# Tuning a nanobody against ribonuclease 3

The target is ribonuclease 3 from Chloroflexota, possibly just one domain of it.

Target sequence: MNEYNKIEKKLNLSFKNLKLLESALNHSSLKNDNALIQSNEILEFIGDSVMYFIISEYIYINDKEQITSGDMSIIRSNIISNETFGMFAKKIHLDKHIKISKGQNKIGISDLMLSNCFEALIGAIYIDSNLENVKKFIFDNFKIEIHDLFSKRPIKNEKMLANESRQKN

Starting nanobody: EVQLVESGGGLVQPGGSLRLSCAASGGTSSSNVMGWFRQAPGKEREFVAAIISTDGSTAYADSVKGRFTISADNSKNTAYLQMNSLKPEDTAVYYCAKKRESKSFDWGQGTLVTVSS

A model of the two together, with the target as the first chain:
Amino acid sequence: MNEYNKIEKKLNLSFKNLKLLESALNHSSLKNDNALIQSNEILEFIGDSVMYFIISEYIYINDKEQITSGDMSIIRSNIISNETFGMFAKKIHLDKHIKISKGQNKIGISDLMLSNCFEALIGAIYIDSNLENVKKFIFDNFKIEIHDLFSKRPIKNEKMLANESRQKN
Amino acid sequence: EVQLVESGGGLVQPGGSLRLSCAASGGTSSSNVMGWFRQAPGKEREFVAAIISTDGSTAYADSVKGRFTISADNSKNTAYLQMNSLKPEDTAVYYCAKKRESKSFDWGQGTLVTVSS
Repeated sequence: MNEYNKIEKKLNLSFKNLKLLESALNHSSLKNDNALIQSNEILEFIGDSVMYFIISEYIYINDKEQITSGDMSIIRSNIISNETFGMFAKKIHLDKHIKISKGQNKIGISDLMLSNCFEALIGAIYIDSNLENVKKFIFDNFKIEIHDLFSKRPIKNEKMLANESRQKN
Repeated sequence: EVQLVESGGGLVQPGGSLRLSCAASGGTSSSNVMGWFRQAPGKEREFVAAIISTDGSTAYADSVKGRFTISADNSKNTAYLQMNSLKPEDTAVYYCAKKRESKSFDWGQGTLVTVSS
């Protein structure tokens, strides 16, 4: 059995093109070992933009107070962050599935790598199917976390709060 | 921060061709991915094409495969989108994008492509 068939079942996904899932899990460090490997940078790029649109729509639809564009940007930045996407990646165990070079393995898997891998997975689902299936995957798995982050509005993410605290001191 | 300047949009008849350009300037980027998105009136912005400028790897939306070709000129820090066999459904504002180190994009202003008989 292909290991990616096992992974997609754990994620409750069904890829038409399993090579997209494979590519999403390939960290760019693998190109150091084999330059022909399809790594996840383009899927990450696509996934980032897809998440931007999904979360912006979520905020708009659920806004009962007609928040400003500035407030929308703050709320969106809290949800669309390396911290949040790293948490999402860990919740669905992407740390167990990401493929990295031997050299990178000695350094380890960073939260940024997990965050980027999460976006690449989103990009892969989008390319293999459509935006509506991405929305279903996102809200089936993370609606509680997204709702919690939205409900703290207007808020700043931990990085923004930490930076502001340092600047005020 | 990266500034993106798009050009090459216009009015063209069905079956025609256009070549879009996106020149990036300023700032430093940890990502070598540039791409194109488009937005038709009343529709969501959608992915069109992307390229990794360092190794030439590309991806395309299914709706444009075989008709559109993305390329890059690293010496000019510019991406190109050759659009052939254009259809009325390709009518949209085309946005160039480049990913930052954070979870944000630099976007161009957009260039209008109108395919009309």

Residues are numbered sequentially along each chain, with no antibody scheme. All structures and binding effects here are computed rather than measured, so they may be mistaken.

The starting design lies across a helical face of the target. Its Val33, Phe37, Ala50, Ala97 and Phe105 surround target Phe45, while its CDR2 covers target Ile42 and its framework Phe47 meets target Ile46 and Ile127. From CDR3, Lys99 and Lys103 reach an acidic patch formed by the target's Glu44, Asp48 and Glu119.

## Round 1

Following S57V/T58S, the target is predicted to be bound better than by the starting design. Both CDR2 positions only graze target Ile42, before and after. Position 57 leaves target Lys31, and binder Asp55 loses its salt bridge to that lysine, so the contacts do not explain the gain. This becomes the working design.

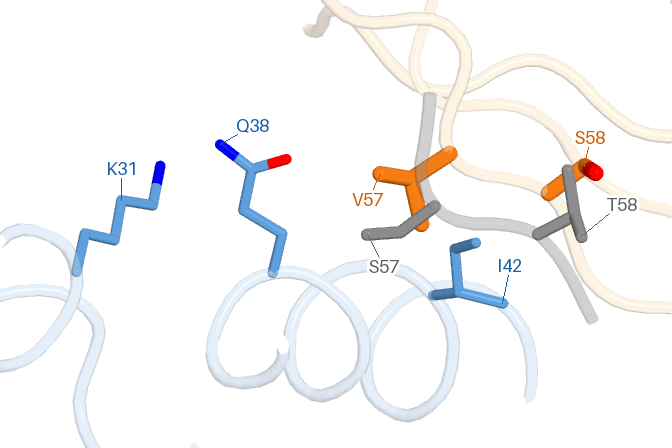
S57V/T58S near target Lys31, Gln38 and Ile42, with old side chains gray, new ones orange and target residues blue. Throughout, dashed lines are the polar contacts of just the one model drawn; only those that persist from model to model count as bonds in the text.

## Round 2

The binder is altered by V57A/K103Y, and its modelled grip loosens. Ala57 brushes target Ile42 much as valine did. Binder Lys103 had hydrogen bonds to target Asn82, Ser115 and Asn116 and a salt bridge to Glu119, whereas tyrosine merely rests against Ser81 and Asn82. Losing that network is the likelier cause, and neither substitution is kept.

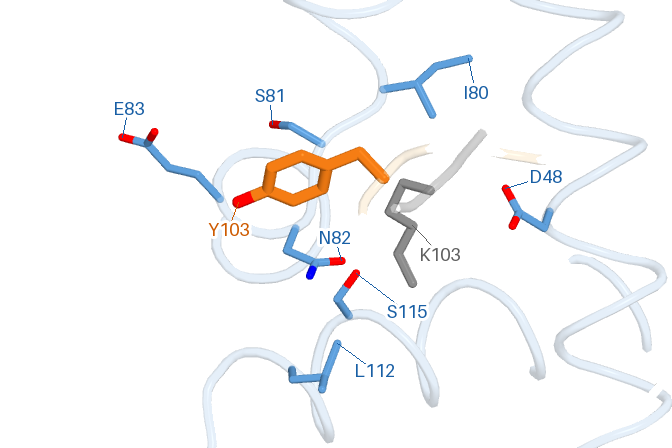
K103Y beside target Ser81, Asn82 and Ser115.

## Round 3

With V33I/F105W in place, the binder is expected to fall far short of the working design. Its Ile33 in CDR1 adds target Glu41 to the existing Phe45 contact, and Trp105 touches the same target Phe45, Asp48 and Ser49 as phenylalanine did. However, binder Lys99 loses target Glu119 and binder Lys103 loses Asn116. The added bulk may displace CDR3, and the pair is dropped.

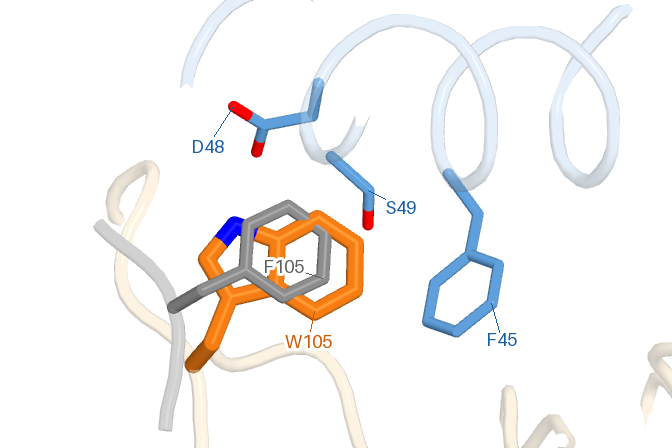
F105W against target Phe45, Asp48 and Ser49.

## Round 4

As a result of V57R/S104H/F105L, predicted affinity increases. Binder Arg57 forms a salt bridge with target Glu41, despite nearing the like charge of Lys31. In CDR3, His104 gives up serine's faint contact with target Asp48, and Leu105 retains all of phenylalanine's partners. The new charge pair or the smaller hydrophobe could be responsible, and all three substitutions enter the working design.

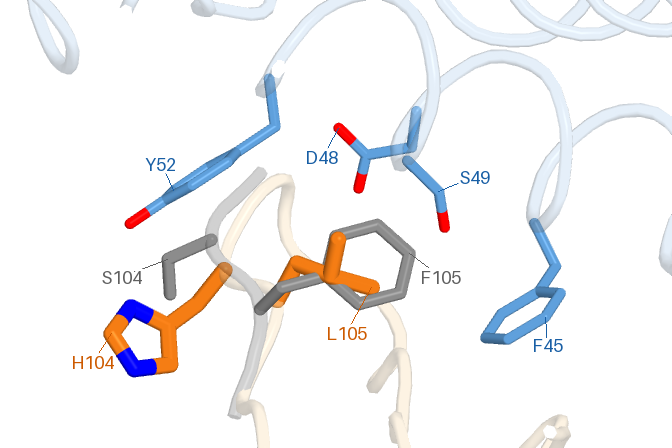
F105L/S104H near target Phe45, Asp48, Ser49 and Tyr52.

## Round 5

Put simply, G35A/I52T/R57Q makes the binder stick far less tightly in the prediction. Its Ala35 in CDR1 presses against target Phe45, which glycine only skimmed, while its Ala50 loses that ring. In CDR2, Thr52 keeps target Ile42 but loses Glu41, and Gln57 trades the salt bridge for a hydrogen bond to the backbone of target Ile37. Any of these could contribute, and none is kept.

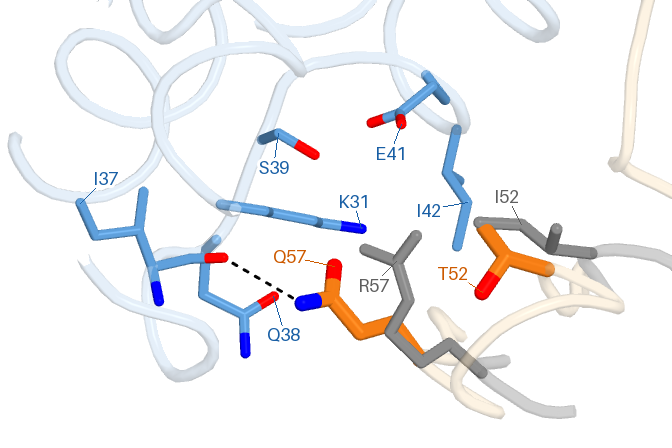
R57Q/I52T near target Ile37, Gln38, Glu41 and Ile42.

## Round 6

For the G35A/R57Y/K103Q variant, the computed verdict is strongly detrimental. Binder Tyr57 leans on target Ile42 without a salt bridge, and Gln103 retains only the hydrogen bond to target Asn82. Binder Ala35 again meets target Phe45, and this time both Phe37 and Ala50 of the binder lose it, suggesting that even a methyl group crowds the site. The working design stands.

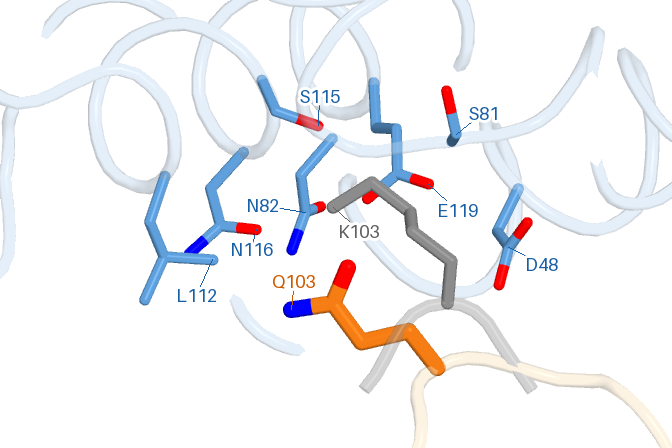
K103Q among target Asn82, Ser115, Asn116 and Glu119.

## Round 7

Following G35F/K99N/K103D, the target is expected to be bound far worse than by the working design. No reliable pose emerges, so I can only reason from the old contacts. Binder Phe35 would put a ring into the space beside target Phe45, while Asn99 and Asp103 remove positive charges from the target's acidic patch and add a negative one. The variant is discarded.

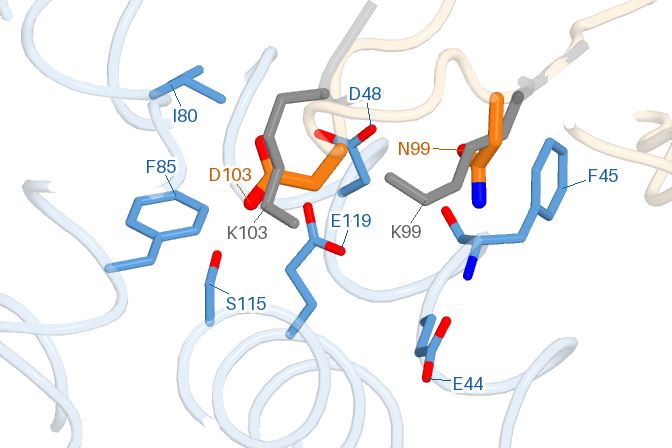
K103D/K99N laid onto the earlier design's pose, near target Glu44, Asp48 and Glu119.

## Round 8

The substitutions G35I/K103Y alter the binder and greatly loosen its predicted grip. The model cannot place this variant with confidence. Tyrosine at binder position 103 still allowed a pose in round 2, albeit in an earlier background, which casts suspicion on Ile35 crowding target Phe45. Both are dropped.

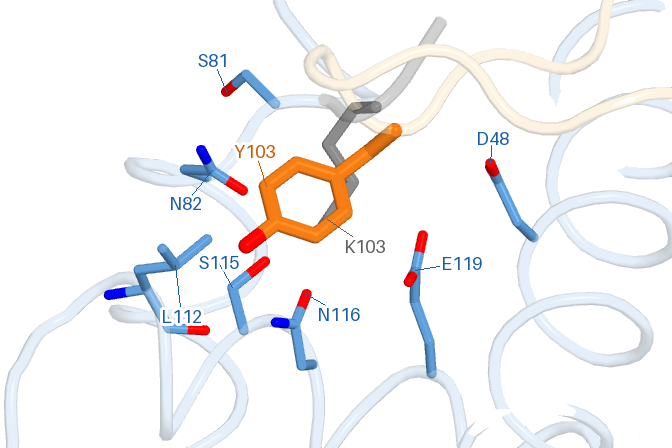
K103Y laid onto the earlier design's pose, near target Asn82, Asn116 and Glu119.

## Round 9

With A50L/I52D/K103R in place, the binder appears in the model to badly underperform the working design. There is no trustworthy pose to inspect. Binder Leu50 could crowd target Phe45, Asp52 would put an acid beside target Glu41 and Ile42, and Arg103 keeps the charge but may not fit lysine's hydrogen bonds. None goes forward.

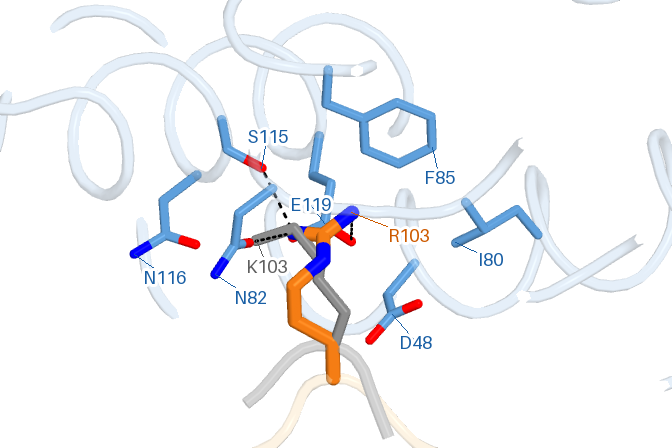
K103R near target Asn82, Ser115, Asn116 and Glu119.

## Round 10

As a result of K99W/K103S/L105T, predicted affinity roughly holds. Binder Trp99 lies against target Glu44, Phe45 and Asp48 without lysine's salt bridges, and Ser103 abandons the polar network. But Thr105 now hydrogen-bonds to target Asp48 and Ser49, while binder Glu101 and Ser102 pick up target Asn116 and Leu112, respectively. These gains may offset the losses, so the lysines seem replaceable in the right company. The working design is unchanged.

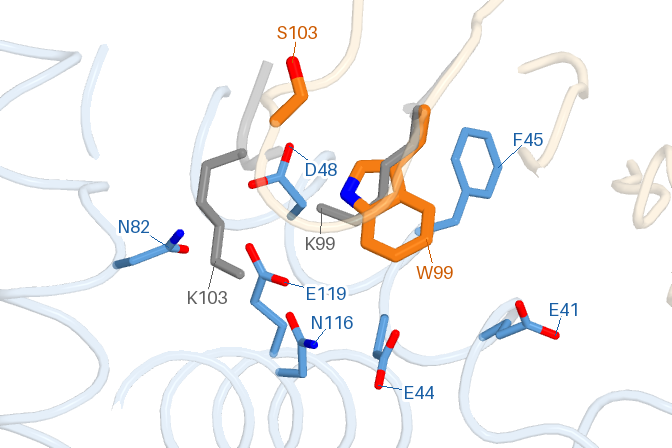
K103S/K99W near target Glu44, Phe45, Asp48 and Glu119.

## Round 11

In short, S58T/H104G should make the binder stick more tightly, by the model's reckoning. Restored Thr58 still only grazes target Ile42. Binder His104 had no stable partner, but Gly104 makes a backbone hydrogen bond to target Asp48, perhaps because glycine lets the loop bend closer. Binder Arg57 also gains a bond to the backbone of target Ala35, although framework contacts with target Phe53 and Tyr126 disappear. Both substitutions join the working design.

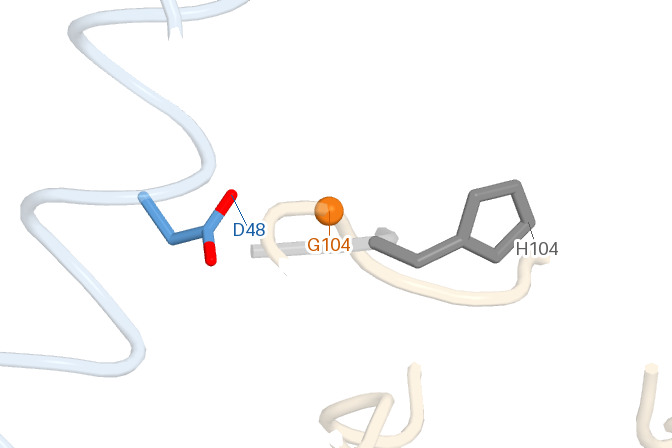
H104G beside target Asp48.

## Round 12

The computed verdict on I52T/L105Y is heavily unfavorable. Binder Thr52 again loses target Glu41, and CDR2 gives up contacts from Ala50 to target Ile42 and from Arg57 to target Lys31 and Ala35. Tyr105 keeps leucine's partners and adds a hydrogen bond to the backbone of target Phe45, yet its bulk may shift the binder. The pair is dropped.

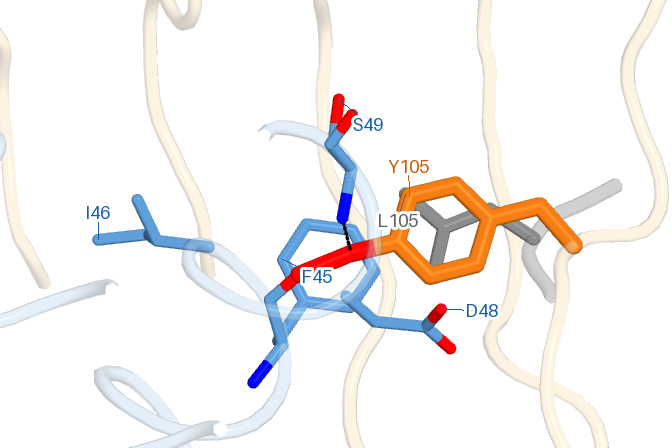
L105Y against target Phe45, Asp48 and Ser49.

## Round 13

Following G35D/A97D/L105F, predicted binding is far weaker than the working design's, and the pose is too uncertain to read. Binder Phe105 was accommodated in the starting design, so I suspect the aspartates. Both replace small residues facing target Phe45, and burying charge against an aromatic ring is usually costly. The working design stays.

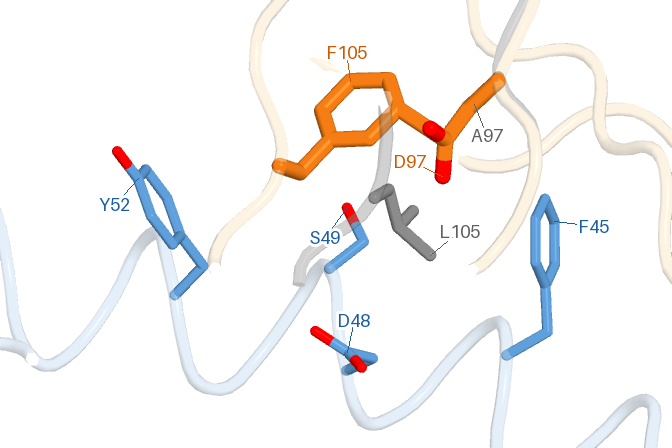
L105F/A97D laid onto the earlier design's pose, near target Phe45, Asp48 and Ser49.

## Round 14

The binder is altered by A50V/I51V, which loosens its computed grip. Its Val50 touches target Ile42 and Phe45 as alanine did, while Val51 loses a marginal contact with Ile42. Binder Ile52 slips off target Glu41, and Arg57 off target Lys31 and Ala35, so the branched side chain at 50 may be lifting CDR2. Neither is kept.

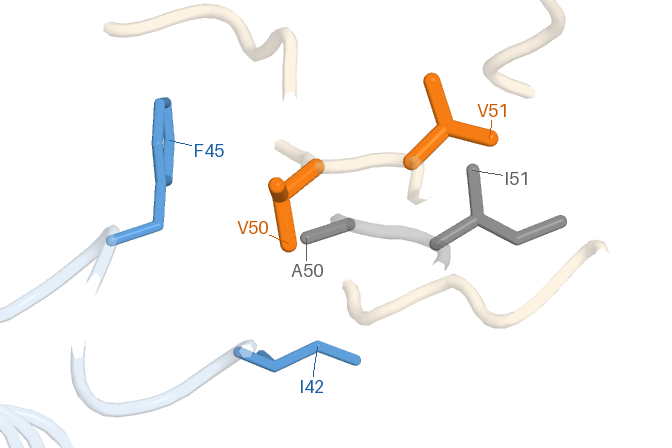
A50V/I51V beside target Ile42 and Phe45.

## Round 15

With K103L/L105K in place, the binder is predicted to trail the working design. Its Lys105 gains a salt bridge to target Asp48 and hydrogen bonds to Ser49 and the Phe45 backbone. Its Leu103, however, only touches target Ile80 and Ser81, and CDR2 loses contacts too. The new bonds apparently fail to cover those losses, and the variant is set aside.

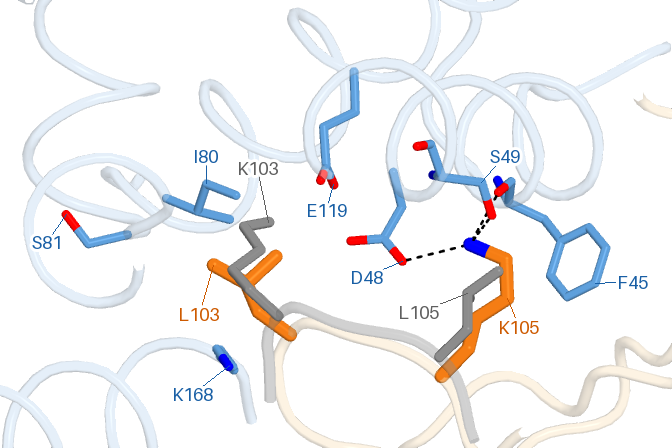
K103L/L105K near target Phe45, Asp48, Ile80 and Glu119.

## The resulting design

The best design overall comes from round 11 and differs from the start by S57R/S104G/F105L. It is predicted to bind far better, with a confidently modelled interface.

Final sequence: EVQLVESGGGLVQPGGSLRLSCAASGGTSSSNVMGWFRQAPGKEREFVAAIISTDGRTAYADSVKGRFTISADNSKNTAYLQMNSLKPEDTAVYYCAKKRESKGLDWGQGTLVTVSS

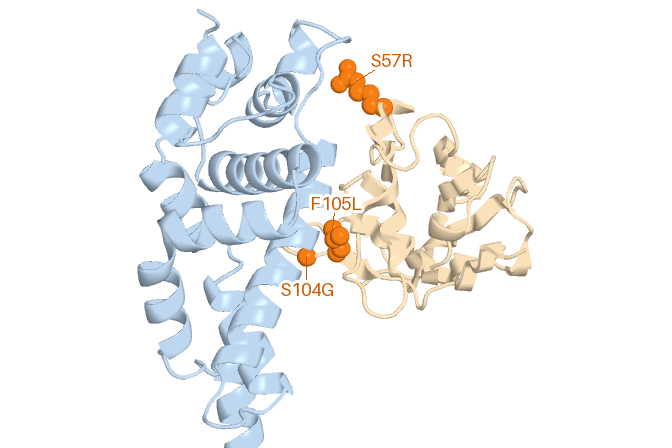
The final complex, target pale blue and binder pale orange, with side chains that differ from the start as orange spheres.

## What the predictions favor

Target Phe45 is the hub, and the predictions favor a snug, uncharged pocket around it: binder Val33, Gly35, Phe37, Ala50, Ala97 and Leu105. Binder Ile52 and Phe47 extend the hydrophobic cover to target Ile42, Ile46 and Ile127.

At the edges, they favor polar groups. Binder Lys99 pairs with target Asp48, Gly104 offers that residue its backbone, and Lys103 links target Asn82, Ser115, Asn116 and Glu119. In CDR2, binder Asp55 pairs with target Lys31, while long, polar Arg57 ends up hydrogen-bonding to the target's Ala35, Ile37 and Ser39.

They disfavor any side chain at binder position 35, added bulk at 50, polar replacements at 52, tryptophan or tyrosine at 105, and acids facing target Phe45 or the acidic patch. Giving up Lys103 is tolerated only where new CDR3 contacts appear to compensate. Because every substitution came with others, these preferences remain inferences.